The target is a T9SS type A sorting domain-containing protein from a Flavobacteriales bacterium, or possibly one domain of it. The binder, an antibody Fv, covers several strands and adjoining loops. Everything said here about structures and binding comes from computed predictions, not measurements.

Target sequence: MKRTLPHLLRSVSLLSLLAISAPAFSGSGECKTTANMNVQCSRASALLQIHVGNCKKIGKVVMQITDTQGRVLYREEGKAMTGELVRRLDKGVFPRGTHTLTVVAKDFAITQRFTIE

Starting design: VH: EVQLQESGPSLVKPSQTLSLTCSVTGDSIEYYNSSWIRKFPGNKLEYMGYILYRGYTQYHPSLKSRISITRDTSKNQHYLQLSSVTTEDTATYYCANGNGFYWGEGTLVTVSA VL: DIVLTQSPATLSVTPGDSVSLSCRASQSVNDELHWYQQKSHESPRLLIKYATELESGIPSRFSGSGSGTDFTLSINSVETEDFGMYFCQQLRIFPFTFGGGTKLEIK

In silico complex, binder last:
């Protein structure tokens, strides 16, 4: 069963880029929390959804998608004005199989494996 | 097949800069992340850092003030520079691609007066 | 930094024995854990990717299991060529750390 993400999800992504204000505590105190990332790749959606969270402002970010041999298939630069980044990509531009997403920012780098069925 | 080979000095004096070259054959390094890893006496491994497209780098926090990883895709090489070395930097240095999926043969670097 | 604790530090066995090597992470690394073999005077050789995926060309007597924080490398019927060092590495969160290793040696 295929599901397409409605326009609302794209609007949510744009709101993230429009600098949704961070809590007053963003970057205050000791930021020792490890960054986190969740990659959603449902068979029911035409979209690959990427959600990155960090206790500090993410800022400039680089994203790469690699195959199982470590070969780069996709590269993108982005910017997040808060500690949260949401990105949605068209699954159809990627081959089926296992991939790894790498997200690199000033203060962290995090990877996650995902599969396109 | 992707193959990697380290080259550079085997002996470096304290306070000098260690410079190593990784030569890659079998595929273009532009399609991989390029990294350096070292193994200390006593079998401890440390992922020193990597460089990805457009020169973006991530360096191990303990090395951040002293390390530089660069590359030249036209020569299919990537490079390590580690400044202000001490005897604690004595290790076997490996270059690697694809987050450590392809490793060079390694080169022992000794730091001594 | 994510600490990987490998146990035992040394495992003495006779060829033909089956063994399990442990790697425990200080926080979840999902399935982003890899296993390497390193023999004397050689570079590390990738055995298992993503906790469970056998690398091409590696004998099927090697297998990996686990996710999150607890991972196991298993060798069914150890052969003489299998003696050496075994390392786990997490590739989830930089810096990408290695375990301290397990030495597999002949009894």
């Amino acid at each position: 069963m295929k599901r397409t993400l409605p326009h609302l999800l794209r609007s949510v992504s744009l709101l993230s880029l429009l600098a949704i204000s961070a809590p007053a505590f963003s970057g205050s105190g000791e930021c020792k929390t490890t960054a986190n990332m969740n990659v959603q790749c449902s068979r029911a959606s035409a979209l690959l959804q990427i959600h990155v969270g960090n206790c500090k402002k993410i800022g400039k970010v680089v994203m790469q998608i690699t195959d199982t041999q470590g070969r780069v298939l996709y590269r993108e630069e982005g910017k997040a004005m808060t500690g949260e980044l949401v990105r949605r990509l068209d699954k159809g531009v990627f081959p089926r199989g296992t991939h790894t997403l790498t997200v690199v920012a000033k203060d962290f780098a995090i990877t996650q494996r995902f599969t396109i069925e | 097949e992707v193959q990697l080979q380290e080259s550079g000095p085997s002996l470096v004096k304290p306070s000098q800069t260690l410079s190593l070259t990784c030569s890659v054959t079998g595929d273009s390094i532009e399609y991989y992340n390029s990294s350096w890893i070292r193994k200390f006496p006593g079998n401890k491994l440390e992922y020193m850092g990597y460089i990805l497209y457009r020169g973006y780098t991530q360096y191990h926090p303990s090395l951040k003030s002293r390390i530089s990883i660069t590359r030249d895709t036209s020569k299919n090489q990537h490079y390590l520079q580690l400044s202000s070395v001490t005897t604690e930097d004595t290790a076997t240095y490996y270059c690697a691609n694809g987050n450590g999926f392809y490793w060079g043969e390694g080169t022992l670097v000794t730091v001594s007066a | 930094d994510i600490v990987l604790t490998q146990s035992p530090a040394t495992l003495s066995v006779t060829p033909g024995d089956s063994v399990s090597l442990s790697c425990r992470a200080s926080q979840s690394v999902n399935d982003e854990l890899h296993w390497y073999q390193q023999k004397s005077h050689e570079s590390p050789r990738l055995l298992i990717k993503y906790a469970t995926e056998l690398e091409s060309g590696i004998p099927s007597r090697f297998s990996g299991s686990g996710s999150g924080t607890d991972f196991t490398l298993s060798i069914n019927s150890v052969e003489t060529e299998d003696f050496g060092m075994y390392f786990c590495q997490q590739l989830r969160i930089f810096p990408f750390t290695f375990g301290g290793g397990t030495k597999l040696e002949i009894k």

Numbering is sequential along each chain. The heavy chain mainly meets target residues between Val62 and Glu77, and the light chain mainly Ala109 to Arg113. Each trial is compared with the parent, the best design so far.

Trial 1, light Arg92Ser in CDR-L3, is predicted to destabilize the complex greatly. Arg92 lies against target Ile110 and hydrogen-bonds to Gln112 and the backbones of Met37 and Thr111. Serine probably lacks the reach to replace it, but the variant's placement is too uncertain to assign contacts.

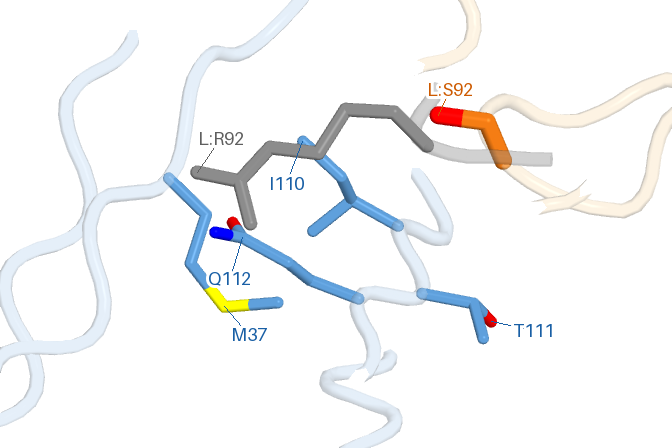
Light Arg92Ser near target Met37, Ile110, Thr111 and Gln112, with the old side chain gray, the new one orange and target residues blue. The close-ups each come from a single predicted structure, whose polar contacts are dashed; the text counts only contacts that most of the models share.

In trial 2, light Glu32Val in CDR-L1 gives what is expected to be a much stronger binder. Glutamate contacts target Gln112 and Arg113, hydrogen-bonding to the arginine's backbone without forming a salt bridge. Valine instead rests on Thr111, plausibly avoiding the cost of burying an unpaired charge. CDR-H3 also gains contacts with target Gln69 and Gly70, while CDR-H2 loses some. The variant becomes the parent.

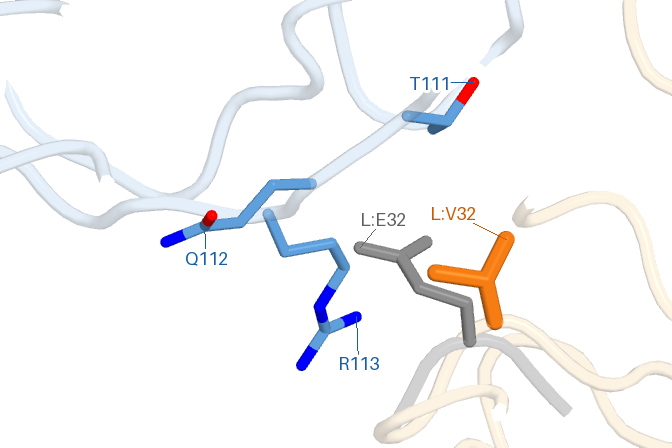
Light Glu32Val beside target Thr111, Gln112 and Arg113.

Light Gln27Asn, in trial 3, leaves predicted stability about the same. This CDR-L1 glutamine only grazes target Thr34, so the shorter asparagine apparently gives up little by losing touch. The parent stays.

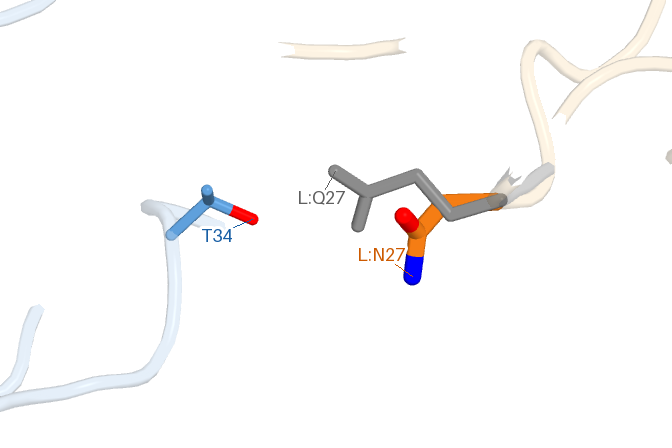
Light Gln27Asn near target Thr34.

Trial 4 pairs heavy Tyr102Met with light Asp31Gly and is far less likely to bind, by the model. Methionine in CDR-H3 loses the tyrosine's hydrogen bond to the target Gln69 backbone, and glycine in CDR-L1 loses the salt bridge to Arg113. Either loss could be responsible, and neither substitution is kept.

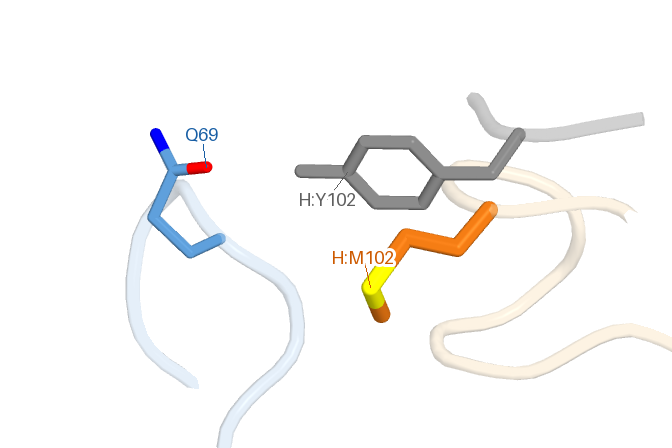
Heavy Tyr102Met near target Gln69.

Heavy Tyr32Lys and Tyr56Phe, in trial 5, are predicted to destabilize the complex severely and are dropped. Lysine in CDR-H1 still lies on target Gly70 and Arg71 and adds a hydrogen bond to the Gln69 backbone, but brings positive charge beside an arginine. Phenylalanine in CDR-H2 keeps contact with target Val62 and gains Val104, but loses Lys60 and the hydrogen bond to Glu77. Both changes are plausible costs.

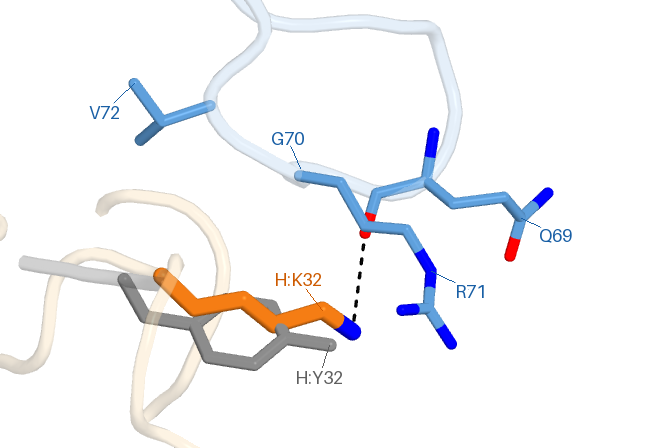
Heavy Tyr32Lys beside target Gln69, Gly70, Arg71 and Val72.

With heavy Tyr31Trp and light Tyr50Phe, trial 6 is expected to bind about as well as the parent, which stays. Tryptophan in CDR-H1 retains the contact with target Arg71 and the backbone bond to Val72, and extends to Arg75. Phenylalanine in CDR-L2 trades a hydrogen bond to target Thr100 for packing and remains against Arg113.

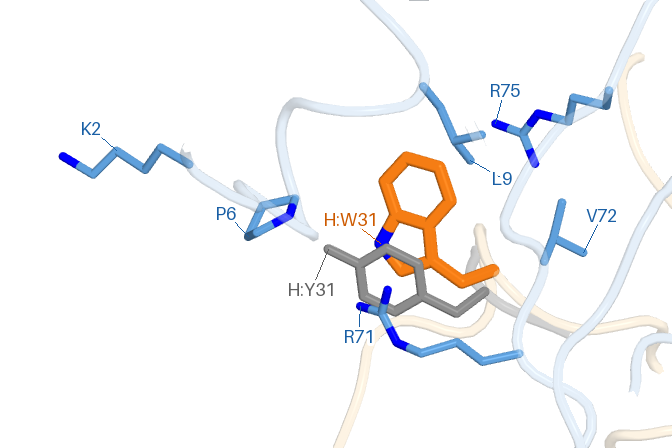
Heavy Tyr31Trp with target Arg71, Val72 and Arg75.

Trial 7 combines heavy Leu52Phe and Gln58Leu in CDR-H2, yielding a predicted weaker binder that is set aside. Phenylalanine adds target Val104 to the contacts with Val62 and Gln64. Leu58 also sits on Val104 but lacks the glutamine's hydrogen bond to the Ala105 backbone. Crowding around Val104 is one possible explanation.

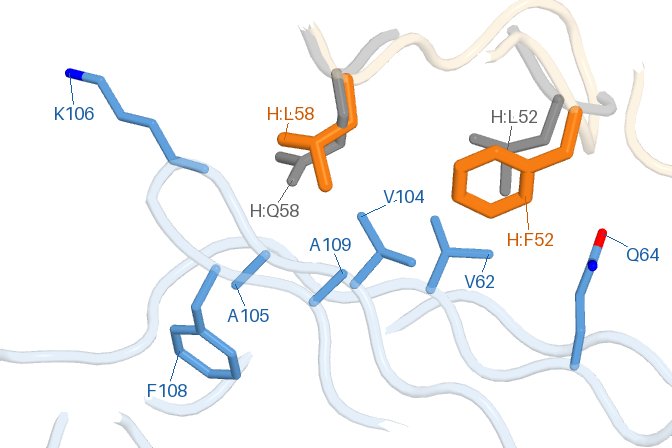
Heavy Gln58Leu and Leu52Phe near target Val62, Gln64, Val104 and Ala105.

Trial 8 tests heavy Tyr31Trp alone, and predicted stability is essentially unchanged. The larger ring again reaches target Arg75, which also forms a salt bridge with heavy Glu30, but the substitution is not adopted. Its neutrality suggests that light Tyr50Phe was also harmless in trial 6.

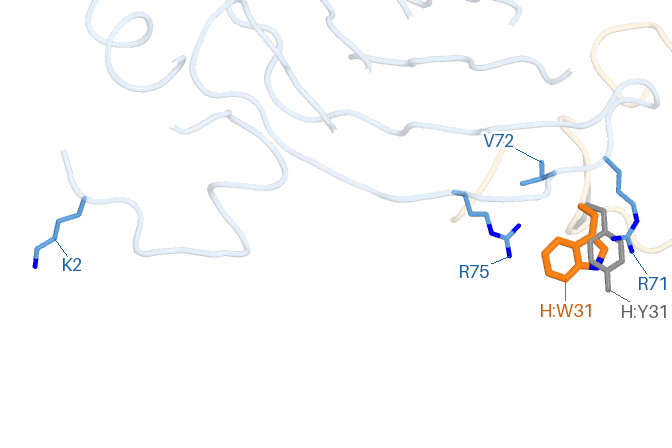
Heavy Tyr31Trp beside target Arg71, Val72 and Arg75.

Light Tyr50Asn, in trial 9, makes binding much less likely, by the model, and is discarded. Asparagine still touches target Arg113 but loses Thr100, and light Arg92 loses a hydrogen bond to the Thr111 backbone. Because phenylalanine is tolerated, the ring, which can span Thr100 and Arg113, seems to matter more than the hydroxyl.

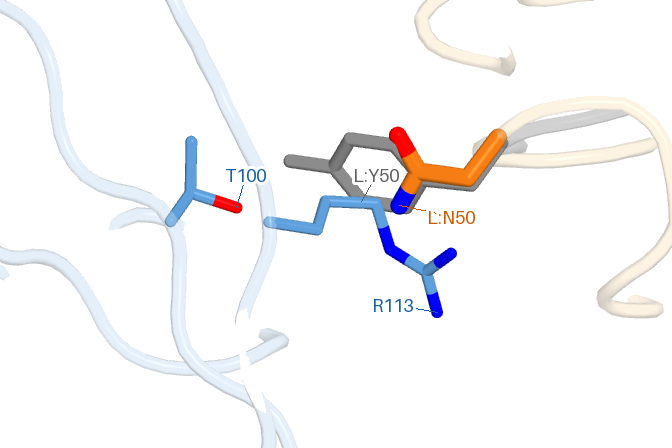
Light Tyr50Asn near target Thr100 and Arg113.

In trial 10, heavy Gln58Leu with light Ile93Leu is predicted to stabilize the complex, and both enter the parent. Heavy Leu58 leaves target Val104 and Ala105 for Asp107, Phe108 and Ala109, while heavy Leu52 gains Val104. In CDR-L3, light Leu93 settles against target Thr34 and Ile110, where isoleucine made only glancing contacts. Better nonpolar packing may explain the gain, and the contrast with trial 7 casts suspicion on heavy Phe52 there.

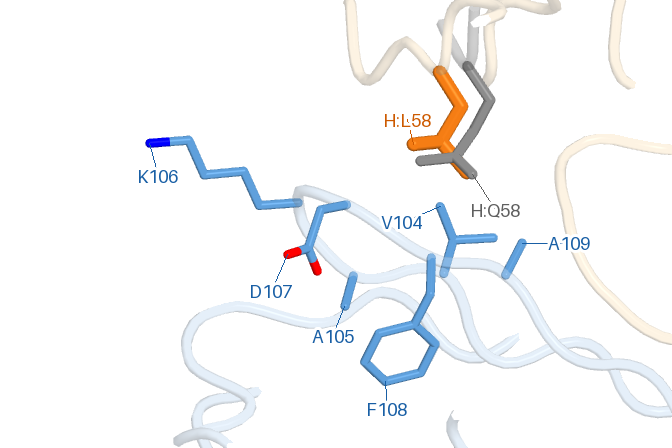
Heavy Gln58Leu beside target Val104 through Ala109.

Trial 11, heavy Leu58Ile with light Arg92Gly, is expected to be a far weaker binder and is rejected. Isoleucine contacts target Val104 and Ala109, leaving Asp107 and Phe108. Glycine preserves the backbone bond to Thr111 but loses the arginine's other contacts, with Asn36, Met37, Ile110 and Thr111, and the antibody shifts on the target. Together with trial 1, this points to losing arginine as a likely cause.

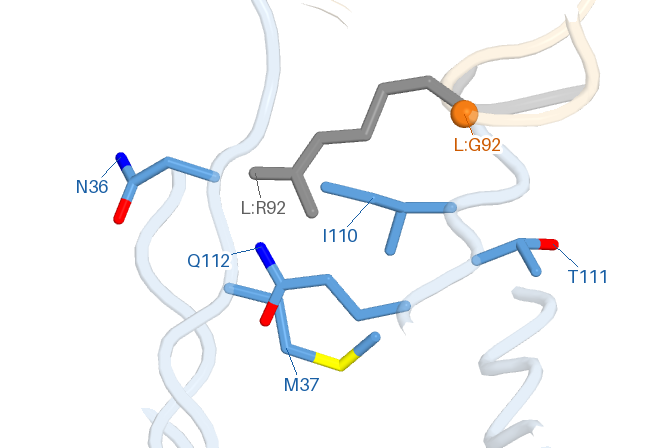
Light Arg92Gly near target Asn36, Met37, Ile110 and Thr111.

Heavy Asn99Asp and light Phe96Tyr make trial 12 more likely to bind, by the model, and both are carried forward. In CDR-H3, asparagine brushes target Thr66, and aspartate brushes Gly70 as well. In CDR-L3, tyrosine adds faint contacts with target Thr102 and Thr111 to the existing one with Ala109. Such marginal contacts do not explain the gain.

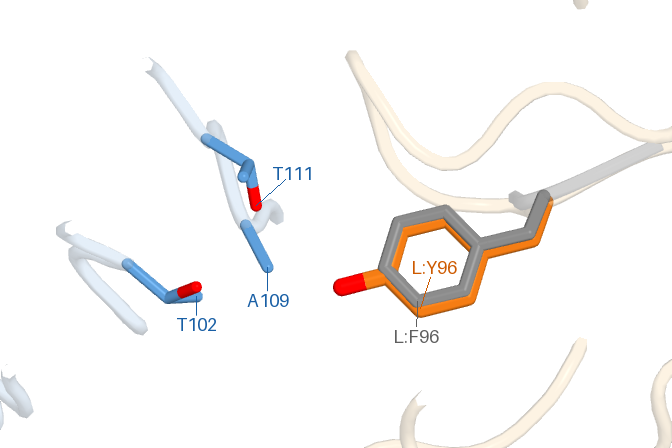
Light Phe96Tyr near target Thr102, Ala109 and Thr111.

For trial 13, heavy Tyr32Phe and Tyr102Pro, the prediction is a strongly destabilized complex, so the parent stays. Phenylalanine preserves the packing on target Gly70 and Arg71. Proline loses the hydrogen bonds to Gln69 and may distort CDR-H3. Both trials replacing heavy Tyr102 fare badly, which implicates it without isolating it.

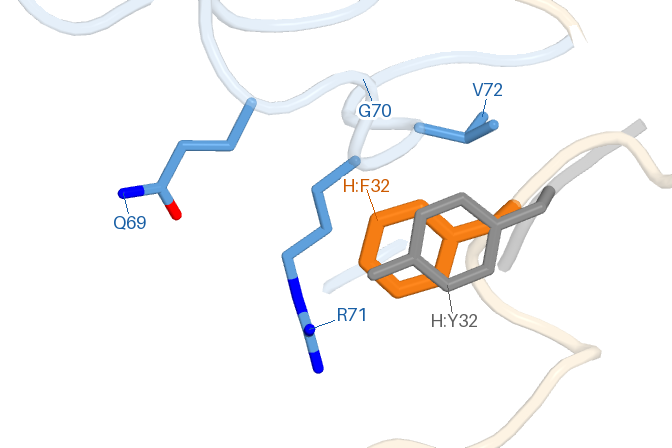
Heavy Tyr32Phe beside target Gln69, Gly70, Arg71 and Val72.

Trial 14 introduces heavy Tyr31Leu and Asp99Arg, is expected to be a weaker binder, and is not kept. Leucine retains the backbone bond to target Val72 but no longer lies against Arg71, as both aromatic residues do. Arg99 gains a hydrogen bond to target Thr111, while light Arg92 loses its bond to Met37. Either the missing ring or the reversed charge could be the cost.

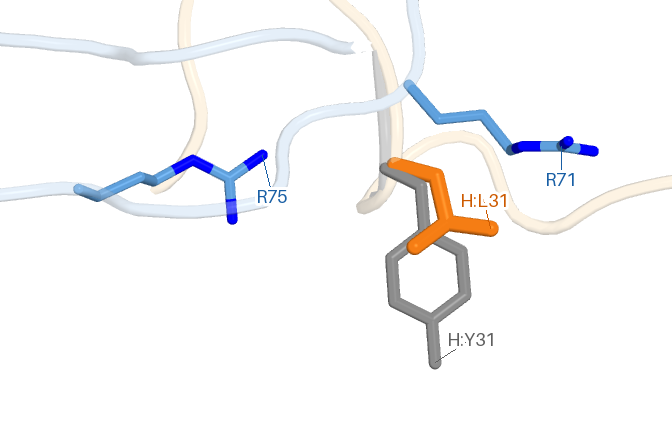
Heavy Tyr31Leu near target Arg71 and Arg75.

Light Asn30Gln and Leu93Ile, in trial 15, leave the modelled likelihood of binding about level, and the parent stands. The longer glutamine in CDR-L1 firms up a slight contact with target Gln112, while isoleucine keeps Ile110 but loses Thr34. This hints that heavy Leu58 drove the gain in trial 10, though the present substitutions could offset each other.

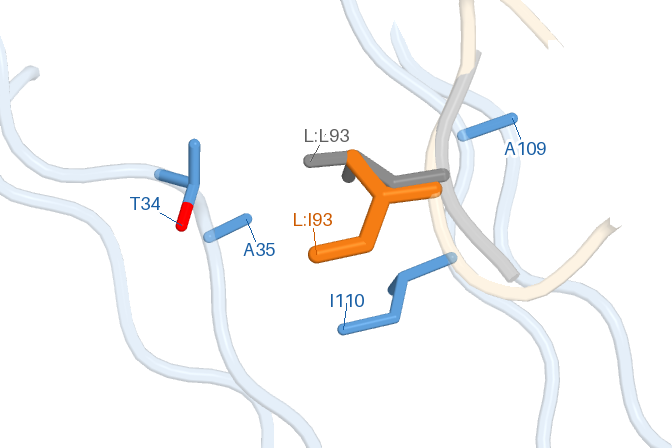
Light Leu93Ile near target Thr34, Ala35, Ala109 and Ile110.

The best design is that of trial 12, carrying heavy Gln58Leu and Asn99Asp and light Glu32Val, Ile93Leu and Phe96Tyr. Its interface is modelled with confidence, and it is predicted to be a much stronger binder than the start.

Final design: VH: EVQLQESGPSLVKPSQTLSLTCSVTGDSIEYYNSSWIRKFPGNKLEYMGYILYRGYTLYHPSLKSRISITRDTSKNQHYLQLSSVTTEDTATYYCANGDGFYWGEGTLVTVSA VL: DIVLTQSPATLSVTPGDSVSLSCRASQSVNDVLHWYQQKSHESPRLLIKYATELESGIPSRFSGSGSGTDFTLSINSVETEDFGMYFCQQLRLFPYTFGGGTKLEIK

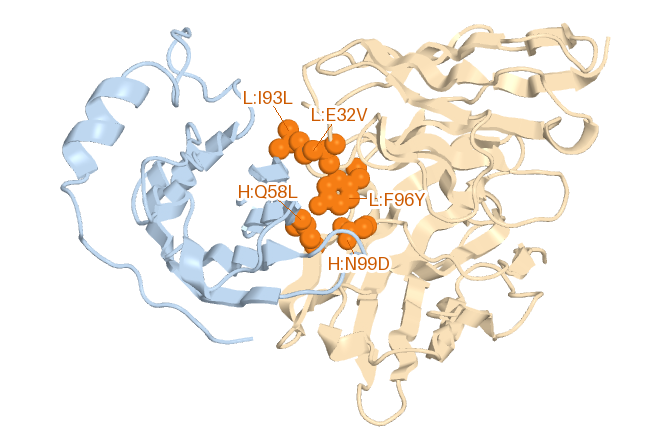
The final complex, with the target pale blue, the binder pale orange and side chains that differ from the start as orange spheres.

On the light chain, the predictions favor arginine at 92 reaching target Met37 to Thr111 across the strands, a compact nonpolar residue at 32 against Thr111, and an aromatic ring at 50 over Thr100 and Arg113. Evidence from paired substitutions also favors heavy leucines at 52 and 58, an aromatic at heavy 31 against target Arg71, and heavy tyrosines at 56 and 102 bonding to Glu77 and Gln69. It likewise supports light Asp31 opposite target Arg113, and heavy Asp99 together with light Tyr96. The predictions disfavor small residues at light 92, glutamate at light 32 and asparagine at light 50, and less certainly phenylalanine at heavy 52 or positive charge at heavy 32 or 99.